The target is the DNA-binding domain of a methylated-DNA-[protein]-cysteine S-methyltransferase from Flavobacteriaceae. The binder is an antibody Fv. All structures and binding outcomes here are computed predictions, and none has been measured in the laboratory.

Target sequence: MKSPKIVAVPEKMQKYYGTGSMLHPEIGMVEEAIALVPFGKVITIDTLARALAQTYGADVTCPLRIGNHLKRLSKTASQLPFWRVVRTDGYLIKFDNWEYWATVLAKEGFVLKFTKSNQVKVGMQSHQLFQFSIGGADH

Starting antibody: VH: EVKLVESGGGLVKPGGSLKLSCAASGFPFEHYIMSWVRQTADKRLEWVASILGESIPLYSGSVKGRFTISRDIARNILYLQMSSLRSEDTAMYYCARVEPGVFGFAYWGQGTLVTVSA VL: DVVVTQTPLSLPVSLGDQASISCRSSQSLVDADGDSLLEWYLQKPGQSPKLLIYKASNRASGVPDRFSGSGSGTDFTLKISRVEAEDLGVYYCFQDKHLPHTFGGGTKLEIK

Here is the predicted structure of the unmutated complex.
């Protein structure tokens, strides 16, 4: 496994992410994290990004790279639960074959709402949201 | 009590059309994936179609382009509009509810018979 | 399409016998959680099918413990430890991992 790449937040992105450090995650880091998301739970990209930043010692994680890695997993027929990652606003990520993944989430017990703009809001109660354990006794 | 009752079956000529209904009660209908499963005279079972919400249908290859699954959430009715019917569509058509977590069809109706014959 | 093959097609038994039915899938049915998405149904004469086993080995509600499912991946078995008259009918396996979802051809359990 390559060492994680941590860079300064690019100047053009600082208004969104601040001036600290940014993790550029490798796909293996995303794979390891999403493998922990069990049946019947989802995680938002925001929560996943914070967990990765925390784990690898950065202030933020590049969300574009997370999204690209998830899209790659969806195209390679990965068995890792990339469909259990949702947008920060709670909408289904539109992978290829997204309609199939909507039915998979419904089978896992999520109530789905369909909008006129062809988007799917994933209804989530607090017990359906995955949170990573803070390592050791404390982080 | 979960209850599923199919209707609308009958005798139809090849190339004809028929619309099946399934009246559902005893559960929050809109939250469940609903399916049609058919059984031919030789007792073979075939998944025909499923629907999530009002806008995500899935079809078997044998019926895609000819059948339309839909539902009226306000009235708790599942539909199967069948067009361009063929003799091989002759079957008992069952309405079934997909169970979250289990993934199986735990609740079935009693079926409605469709016969496609010249 | 994923092909699901049942054997035997007909299984004559005496009451009280053990019965064993096999189901083989042309592709793995294992999901991300390690569960195999295979179900068993029984259709008694004149009735709709009834779910017996889900995720290869879990009995559905109300199913007697003489029914057991086993196997993983591509090879699955349904066992009935002591056949009773109410167990007669046609058994189907069903894969719910791949689209289109597919049934096995059925196994008729009948008296010798």
């Amino acid at each position: 496994m390559k060492s994680p790449k941590i860079v300064a937040v690019p100047e053009k992105m600082q208004k969104y992410y601040g001036t600290g450090s940014m993790l550029h995650p490798e796909i293996g880091m995303v794979e390891e994290a999403i493998a922990l998301v069990p049946f019947g739970k989802v995680i938002t990209i925001d929560t996943l990004a914070r967990a990765l930043a925390q784990t690898y010692g950065a202030d933020v994680t590049c969300p574009l790279r997370i999204g690209n890695h998830l899209k790659r997993l969806s195209k390679t027929a990965s068995q890792l639960p990339f469909w259990r990652v949702v947008r920060t606003d709670g909408y289904l990520i539109k992978f290829d074959n997204w309609e199939y993944w909507a039915t998979v989430l419904a089978k896992e017990g999520f109530v789905l709402k369909f909008t006129k703009s062809n988007q799917v809001k994933v209804g989530m109660q607090s017990h359906q949201l995955f949170q990573f354990s803070i390592g050791g006794a404390d982080h | 009590e979960v209850k599923l009752v199919e209707s609308g079956g009958g005798l139809v000529k090849p190339g004809g059309s028929l619309k099946l209904s399934c009246a559902a009660s005893g559960f929050p209908f809109e939250h469940y994936i609903m399916s049609w499963v058919r059984q031919t005279a030789d007792k073979r079972l075939e998944w025909v179609a499923s629907i999530l919400g009002e806008s995500i249908p899935l079809y078997s290859g044998s019926v895609k382009g000819r059948f339309t699954i839909s539902r009226d959430i306000a009235r708790n009715i599942l539909y199967l509009q069948m067009s361009s019917l063929r003799s091989e569509d002759t079957a008992m058509y069952y309405c079934a509810r997909v169970e979250p977590g289990v993934f199986g069809f735990a609740y079935w109706g009693q079926g409605t018979l469709v016969t496609v014959s010249a | 399409d994923v092909v699901v093959t049942q054997t035997p097609l007909s299984l004559p038994v005496s009451l009280g016998d053990q019965a064993s039915i096999s189901c083989r899938s042309s592709q793995s049915l294992v999901d991300a959680d390690g569960d195999s998405l295979l179900e068993w149904y029984l259709q008694k004469p004149g009735q709709s099918p009834k779910l017996l086993i889900y995720k290869a080995s879990n009995r559905a509600s109300g199913v007697p413990d003489r029914f057991s499912g086993s196997g993983s991946g591509t090879d699955f078995t349904l066992k009935i430890s002591r056949v009773e008259a109410e167990d007669l009918g046609v058994y189907y396996c069903f894969q719910d991992k791949h689209l289109p979802h597919t049934f096995g051809g059925g196994t008729k359990l009948e008296i010798k």

The site centers on a target helix spanning roughly E99 to K107, flanked by strand residues V111 and F114 and loop residues F39, W83 and R84. Antibody residues carry H: or L: for the heavy or light chain and are numbered sequentially along each chain; target residues have no prefix. Each design is made from, and compared with, the best so far, called the template.

## Design 1

What do H:L52T and H:P100Q do to predicted binding? Decline, and a large one. In the template, H:L52 lies against A102, T103, A106 and F114, while H:P100 only grazes the helix end. The variant has no reliable pose. Smaller, polar threonine may cover that largely nonpolar patch poorly, but either mutation could be responsible.

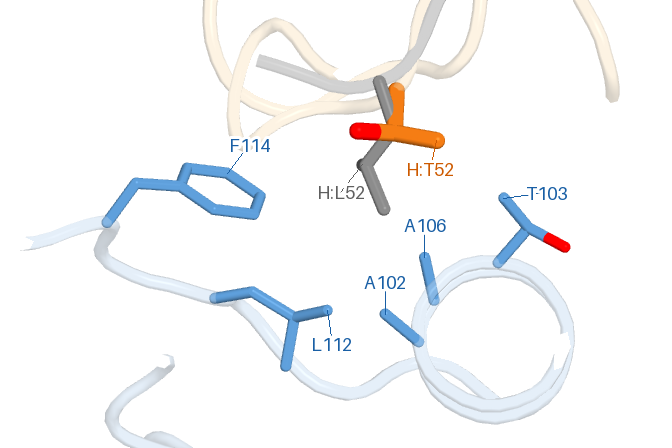
H:L52T laid onto the template's pose near A102, T103, A106 and F114, with the old side chain gray, the new one orange and target residues blue. In every panel, a dashed line is a polar contact in that particular model; the description keeps to bonds found in a majority of the models.

## Design 2

Which way do H:P100R, H:G101Y and L:D33E shift predicted affinity? Sharply downward. In the template, H:G101 makes a backbone hydrogen bond to K107, and L:D33 rests on F39 while forming a salt bridge with R84. The variant cannot be placed with confidence, so the cause stays open.

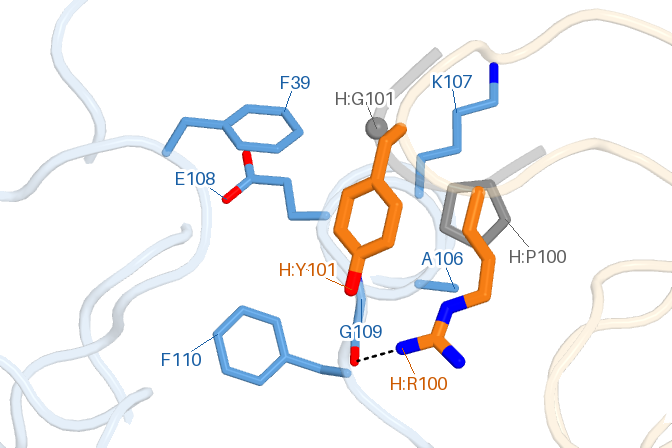
H:G101Y and H:P100R near K107, E108 and G109.

## Design 3

Should a variant with H:G53I and L:L99F bind better or worse? Far worse, by prediction. H:G53 sits just beside F114, and L:L99 leans on Y100. Both mutations add bulk, so crowding is plausible, though there is no dependable pose to check.

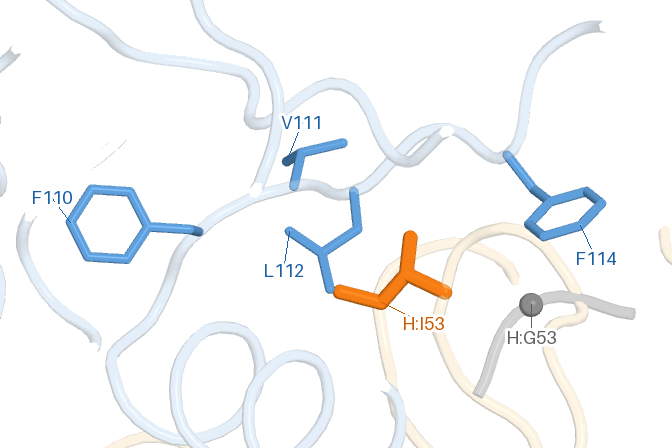
H:G53I near V111, L112 and F114.

## Design 4

What is the predicted consequence of L:D33T with L:L99F? A steep decline, again without a trustworthy pose. Threonine lacks the charge that pairs with R84, but L:L99F also appears in design 3 and is equally suspect.

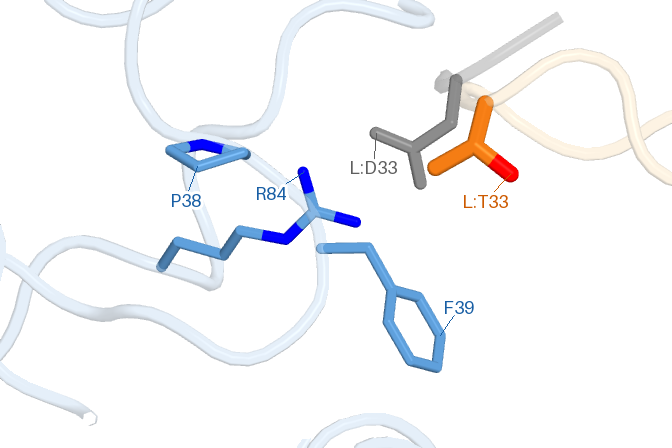
L:D33T near F39 and R84.

## Design 5

Where do H:L52I, L:D31N and L:L99W move affinity? Downward; it likely drops. Isoleucine branches closer to the backbone than leucine and may fit the helix differently, while tryptophan needs more room beside Y100. L:D31 has only a glancing contact with Q79. The pose is too uncertain to separate these effects.

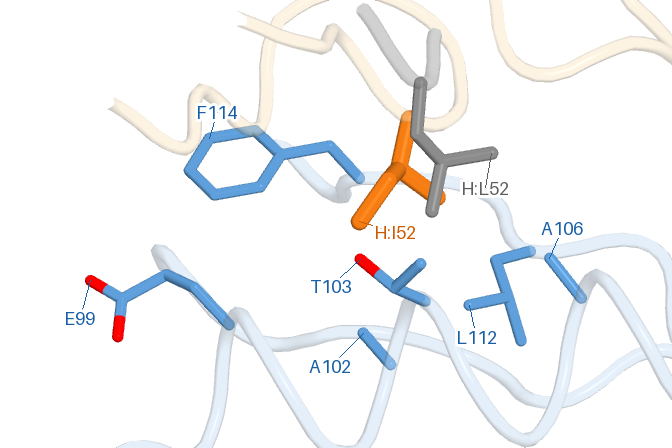
H:L52I near A102, T103, A106 and F114.

## Design 6

Is binding better or worse with H:S55K, H:P100R and H:G101Y? Better, as modelled, and this becomes the template. H:K55 lies against F114, which serine hardly reached. H:R100 contacts G109 and hydrogen-bonds to its backbone. H:Y101 keeps the backbone bond to K107 and adds packing on E108 and G109. Elsewhere, H:L58 gains Y100, while L:D96 loses its salt bridge to K107.

Longer side chains seem to reach unused surface. Both CDR-H3 mutations also appear in design 2, which casts suspicion on L:D33E there, although H:S55K differs too.

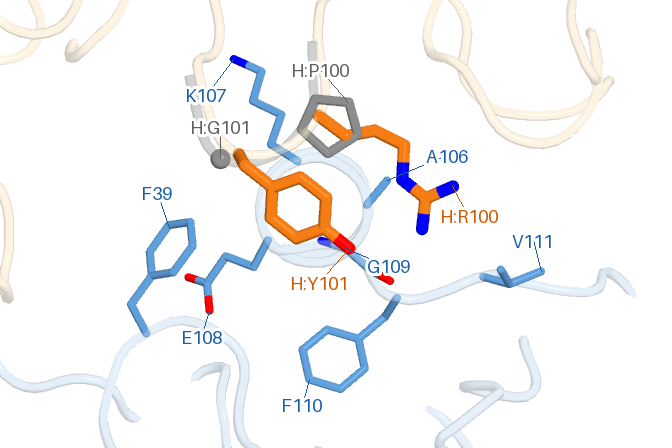
H:G101Y and H:P100R near K107, E108, G109 and V111.

## Design 7

What follows for predicted binding from H:K55Y and L:D33E? Decline, a severe one. The mutations put a rigid ring where lysine meets F114 and lengthen the acid facing R84. No convincing pose emerges to show which matters.

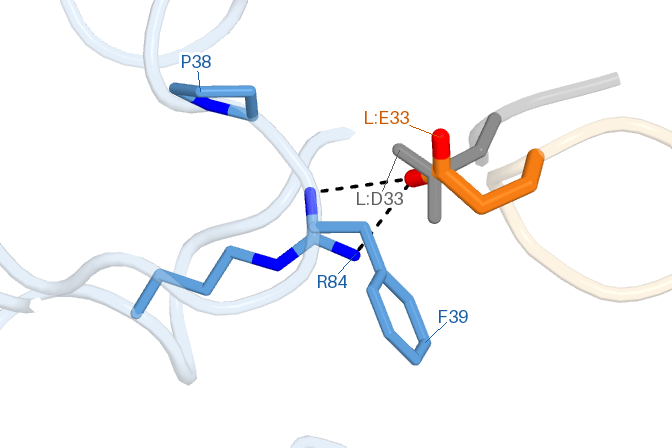
L:D33E near F39 and R84.

## Design 8

In which direction do H:I33V and L:H101F shift affinity? Upward; it likely rises, and both are carried forward. Valine keeps T103 but gives up isoleucine's contacts with A106 and K107. L:F101 packs against Y100, whereas histidine only brushed K107. H:I56 also gains A102, and H:L58 gains E99. Aromatic packing could explain the benefit, as could a helix seated better against the smaller valine.

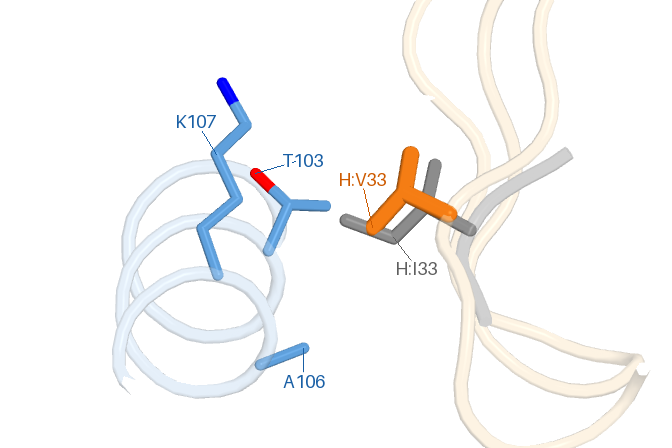
H:I33V near T103, A106 and K107.

## Design 9

Would L:D33E with L:K97R bind better or worse? Much worse, according to the prediction. Yet L:E33 retains F39 and the R84 salt bridge, and L:R97 retains the hydrogen bonds to Q79 and Y100. The contacts do not explain the drop. Preserving charge is evidently no guarantee.

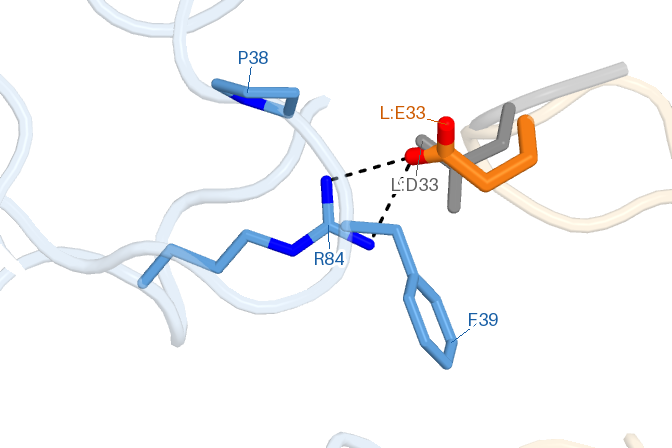
L:D33E beside F39 and R84.

## Design 10

What is the predicted effect of H:L52F and H:Y101M? A large decline. Phenylalanine keeps A106 and L112 but loses leucine's contacts with A102 and T103, and H:V33 also leaves T103. Methionine keeps F39, E108 and the K107 backbone bond but loses G109. Thinner coverage of the helix and its end may be the cost.

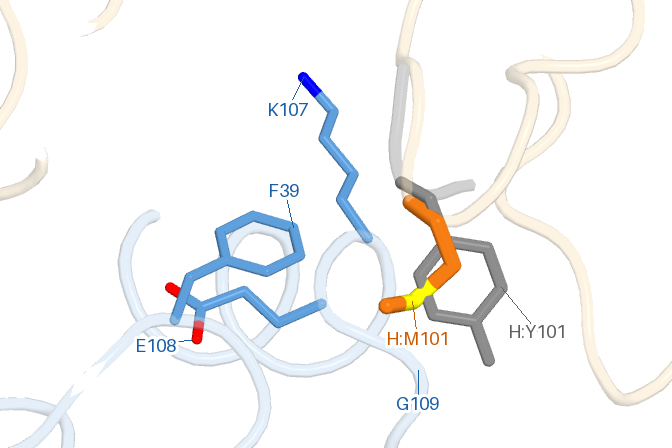
H:Y101M near F39, K107, E108 and G109.

## Design 11

Which way do H:H31S and H:R100K move affinity? Neither way; it is likely about unchanged, and the template stays. Serine loses histidine's contact with V111, and lysine loses arginine's packing and hydrogen bond at G109. Those contacts therefore appear dispensable.

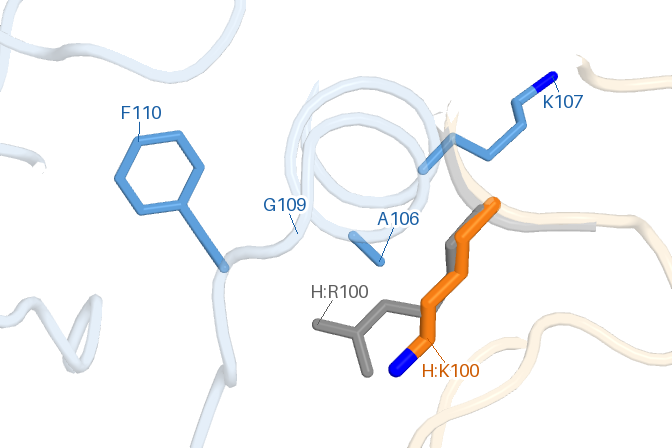
H:R100K near A106, K107 and G109.

## Design 12

Does a variant with H:P57I and L:D96E bind better or worse? Better in the prediction, making it the new template. H:I57, like proline, scarcely meets E99. L:E96 forms a salt bridge with K107, which aspartate only skims by this stage, while L:K97 loses its bond to Q79. Glutamate's extra reach is a plausible cause, though replacing proline may also relax CDR-H2.

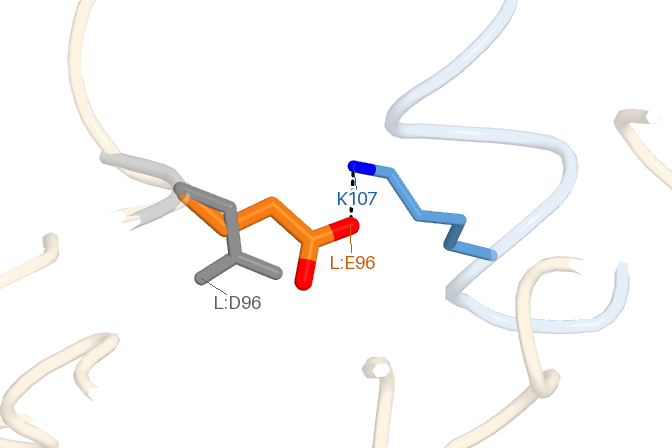
L:D96E beside K107.

## Design 13

What do H:L58I and L:A32G mean for predicted binding? Decline. Isoleucine keeps E99 but loses Y100. Glycine removes the methyl group that rests on P81 and W83, and L:D33 now lies near the like-charged E108. Lost packing and repulsion may both contribute.

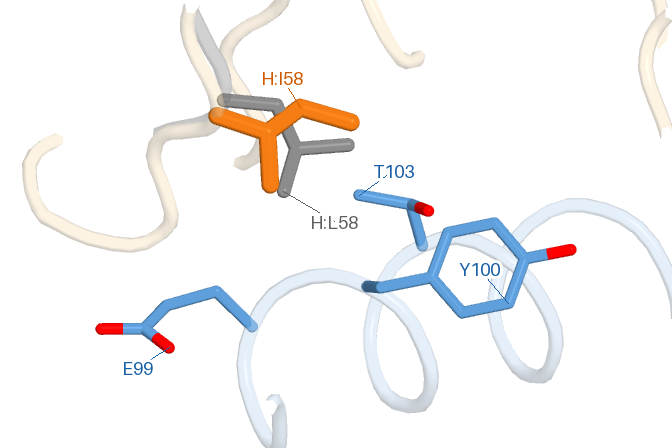
H:L58I near E99, Y100 and T103.

## Design 14

Where do L:A32G and L:L99Y take affinity? Downward; a drop is expected. Tyrosine still contacts Y100, but glycine again loses the packing on P81 and W83. L:D33 leaves F39 and H:L52 leaves L112, although H:I56 gains F114. Two declines sharing L:A32G suggest that the methyl group matters.

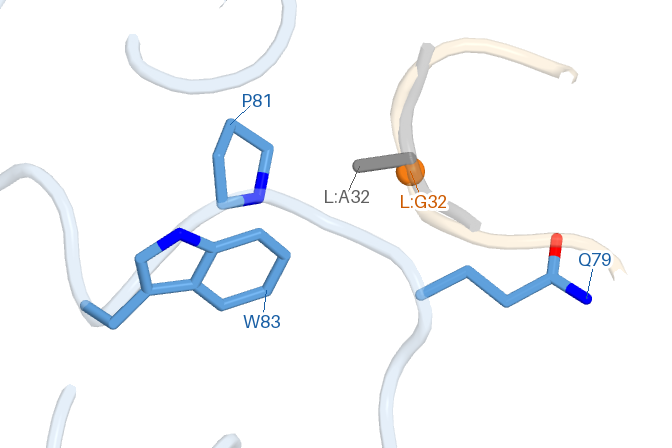
L:A32G near Q79, P81 and W83.

## Design 15

Is binding better or worse with H:V33F and L:D33F? Far worse, as computed, with no reliable pose. A large ring may crowd T103 where valine fits, and phenylalanine cannot form aspartate's salt bridge with R84.

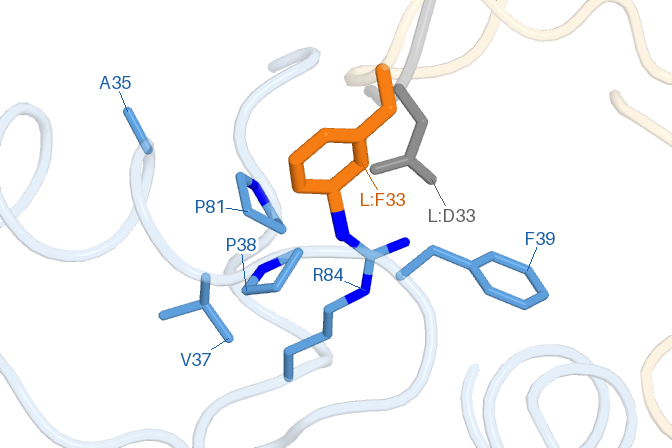
L:D33F near F39, P81 and R84.

## Design 16

What is the predicted consequence of H:I56F and L:D33L? A large decline, and the pose is uncertain. H:I56 nestles among W98, E99, A102 and V120, where a ring may not fit. Leucine resembles aspartate in shape but offers R84 no charge.

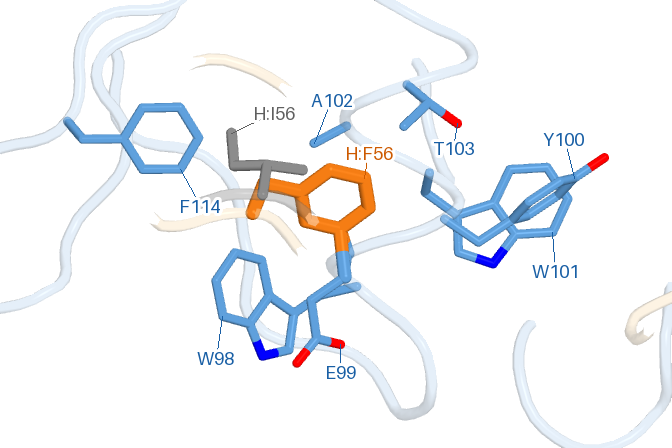
H:I56F near W98, E99 and A102.

## What the target wants

Design 12 is the best overall, carrying H:I33V, H:S55K, H:P57I, H:P100R, H:G101Y, L:D96E and L:H101F. It is predicted to bind far better than the start, with moderate confidence in the interface.

Final antibody: VH: EVKLVESGGGLVKPGGSLKLSCAASGFPFEHYVMSWVRQTADKRLEWVASILGEKIILYSGSVKGRFTISRDIARNILYLQMSSLRSEDTAMYYCARVERYVFGFAYWGQGTLVTVSA VL: DVVVTQTPLSLPVSLGDQASISCRSSQSLVDADGDSLLEWYLQKPGQSPKLLIYKASNRASGVPDRFSGSGSGTDFTLKISRVEAEDLGVYYCFQEKHLPFTFGGGTKLEIK

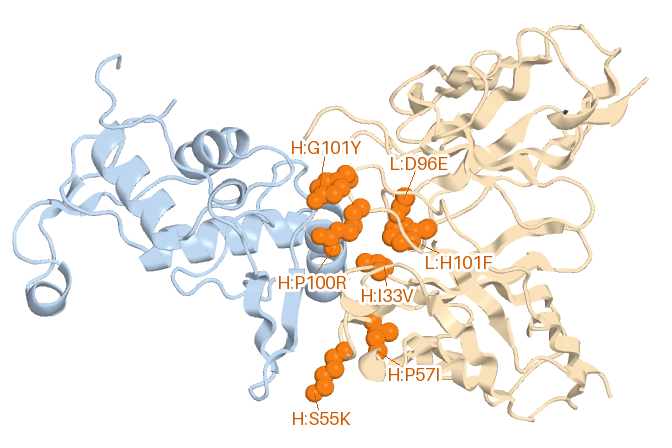
The final complex, with the target pale blue, the binder pale orange and side chains that differ from the start as orange spheres.

Every design changes several residues, so preferences at single positions are inferences. The predictions favor aliphatic side chains along the helix: H:V33, H:L52, H:I56 and H:L58. Y100 is best served by L:L99 and aromatic L:F101. K107 takes packing from H:V98 and H:F103, a backbone bond from H:Y101 and a long acid at L:E96. At the edges, H:K55 covers F114 and L:A32 meets P81 and W83, while H:H31 and H:R100 appear more forgiving.

Above all, the predictions favor keeping the short acid L:D33 beside F39 and R84, since every design replacing it fares far worse, even with glutamate. They also argue against replacing H:L52, putting an aromatic ring at L:L99 or trimming L:A32 to glycine.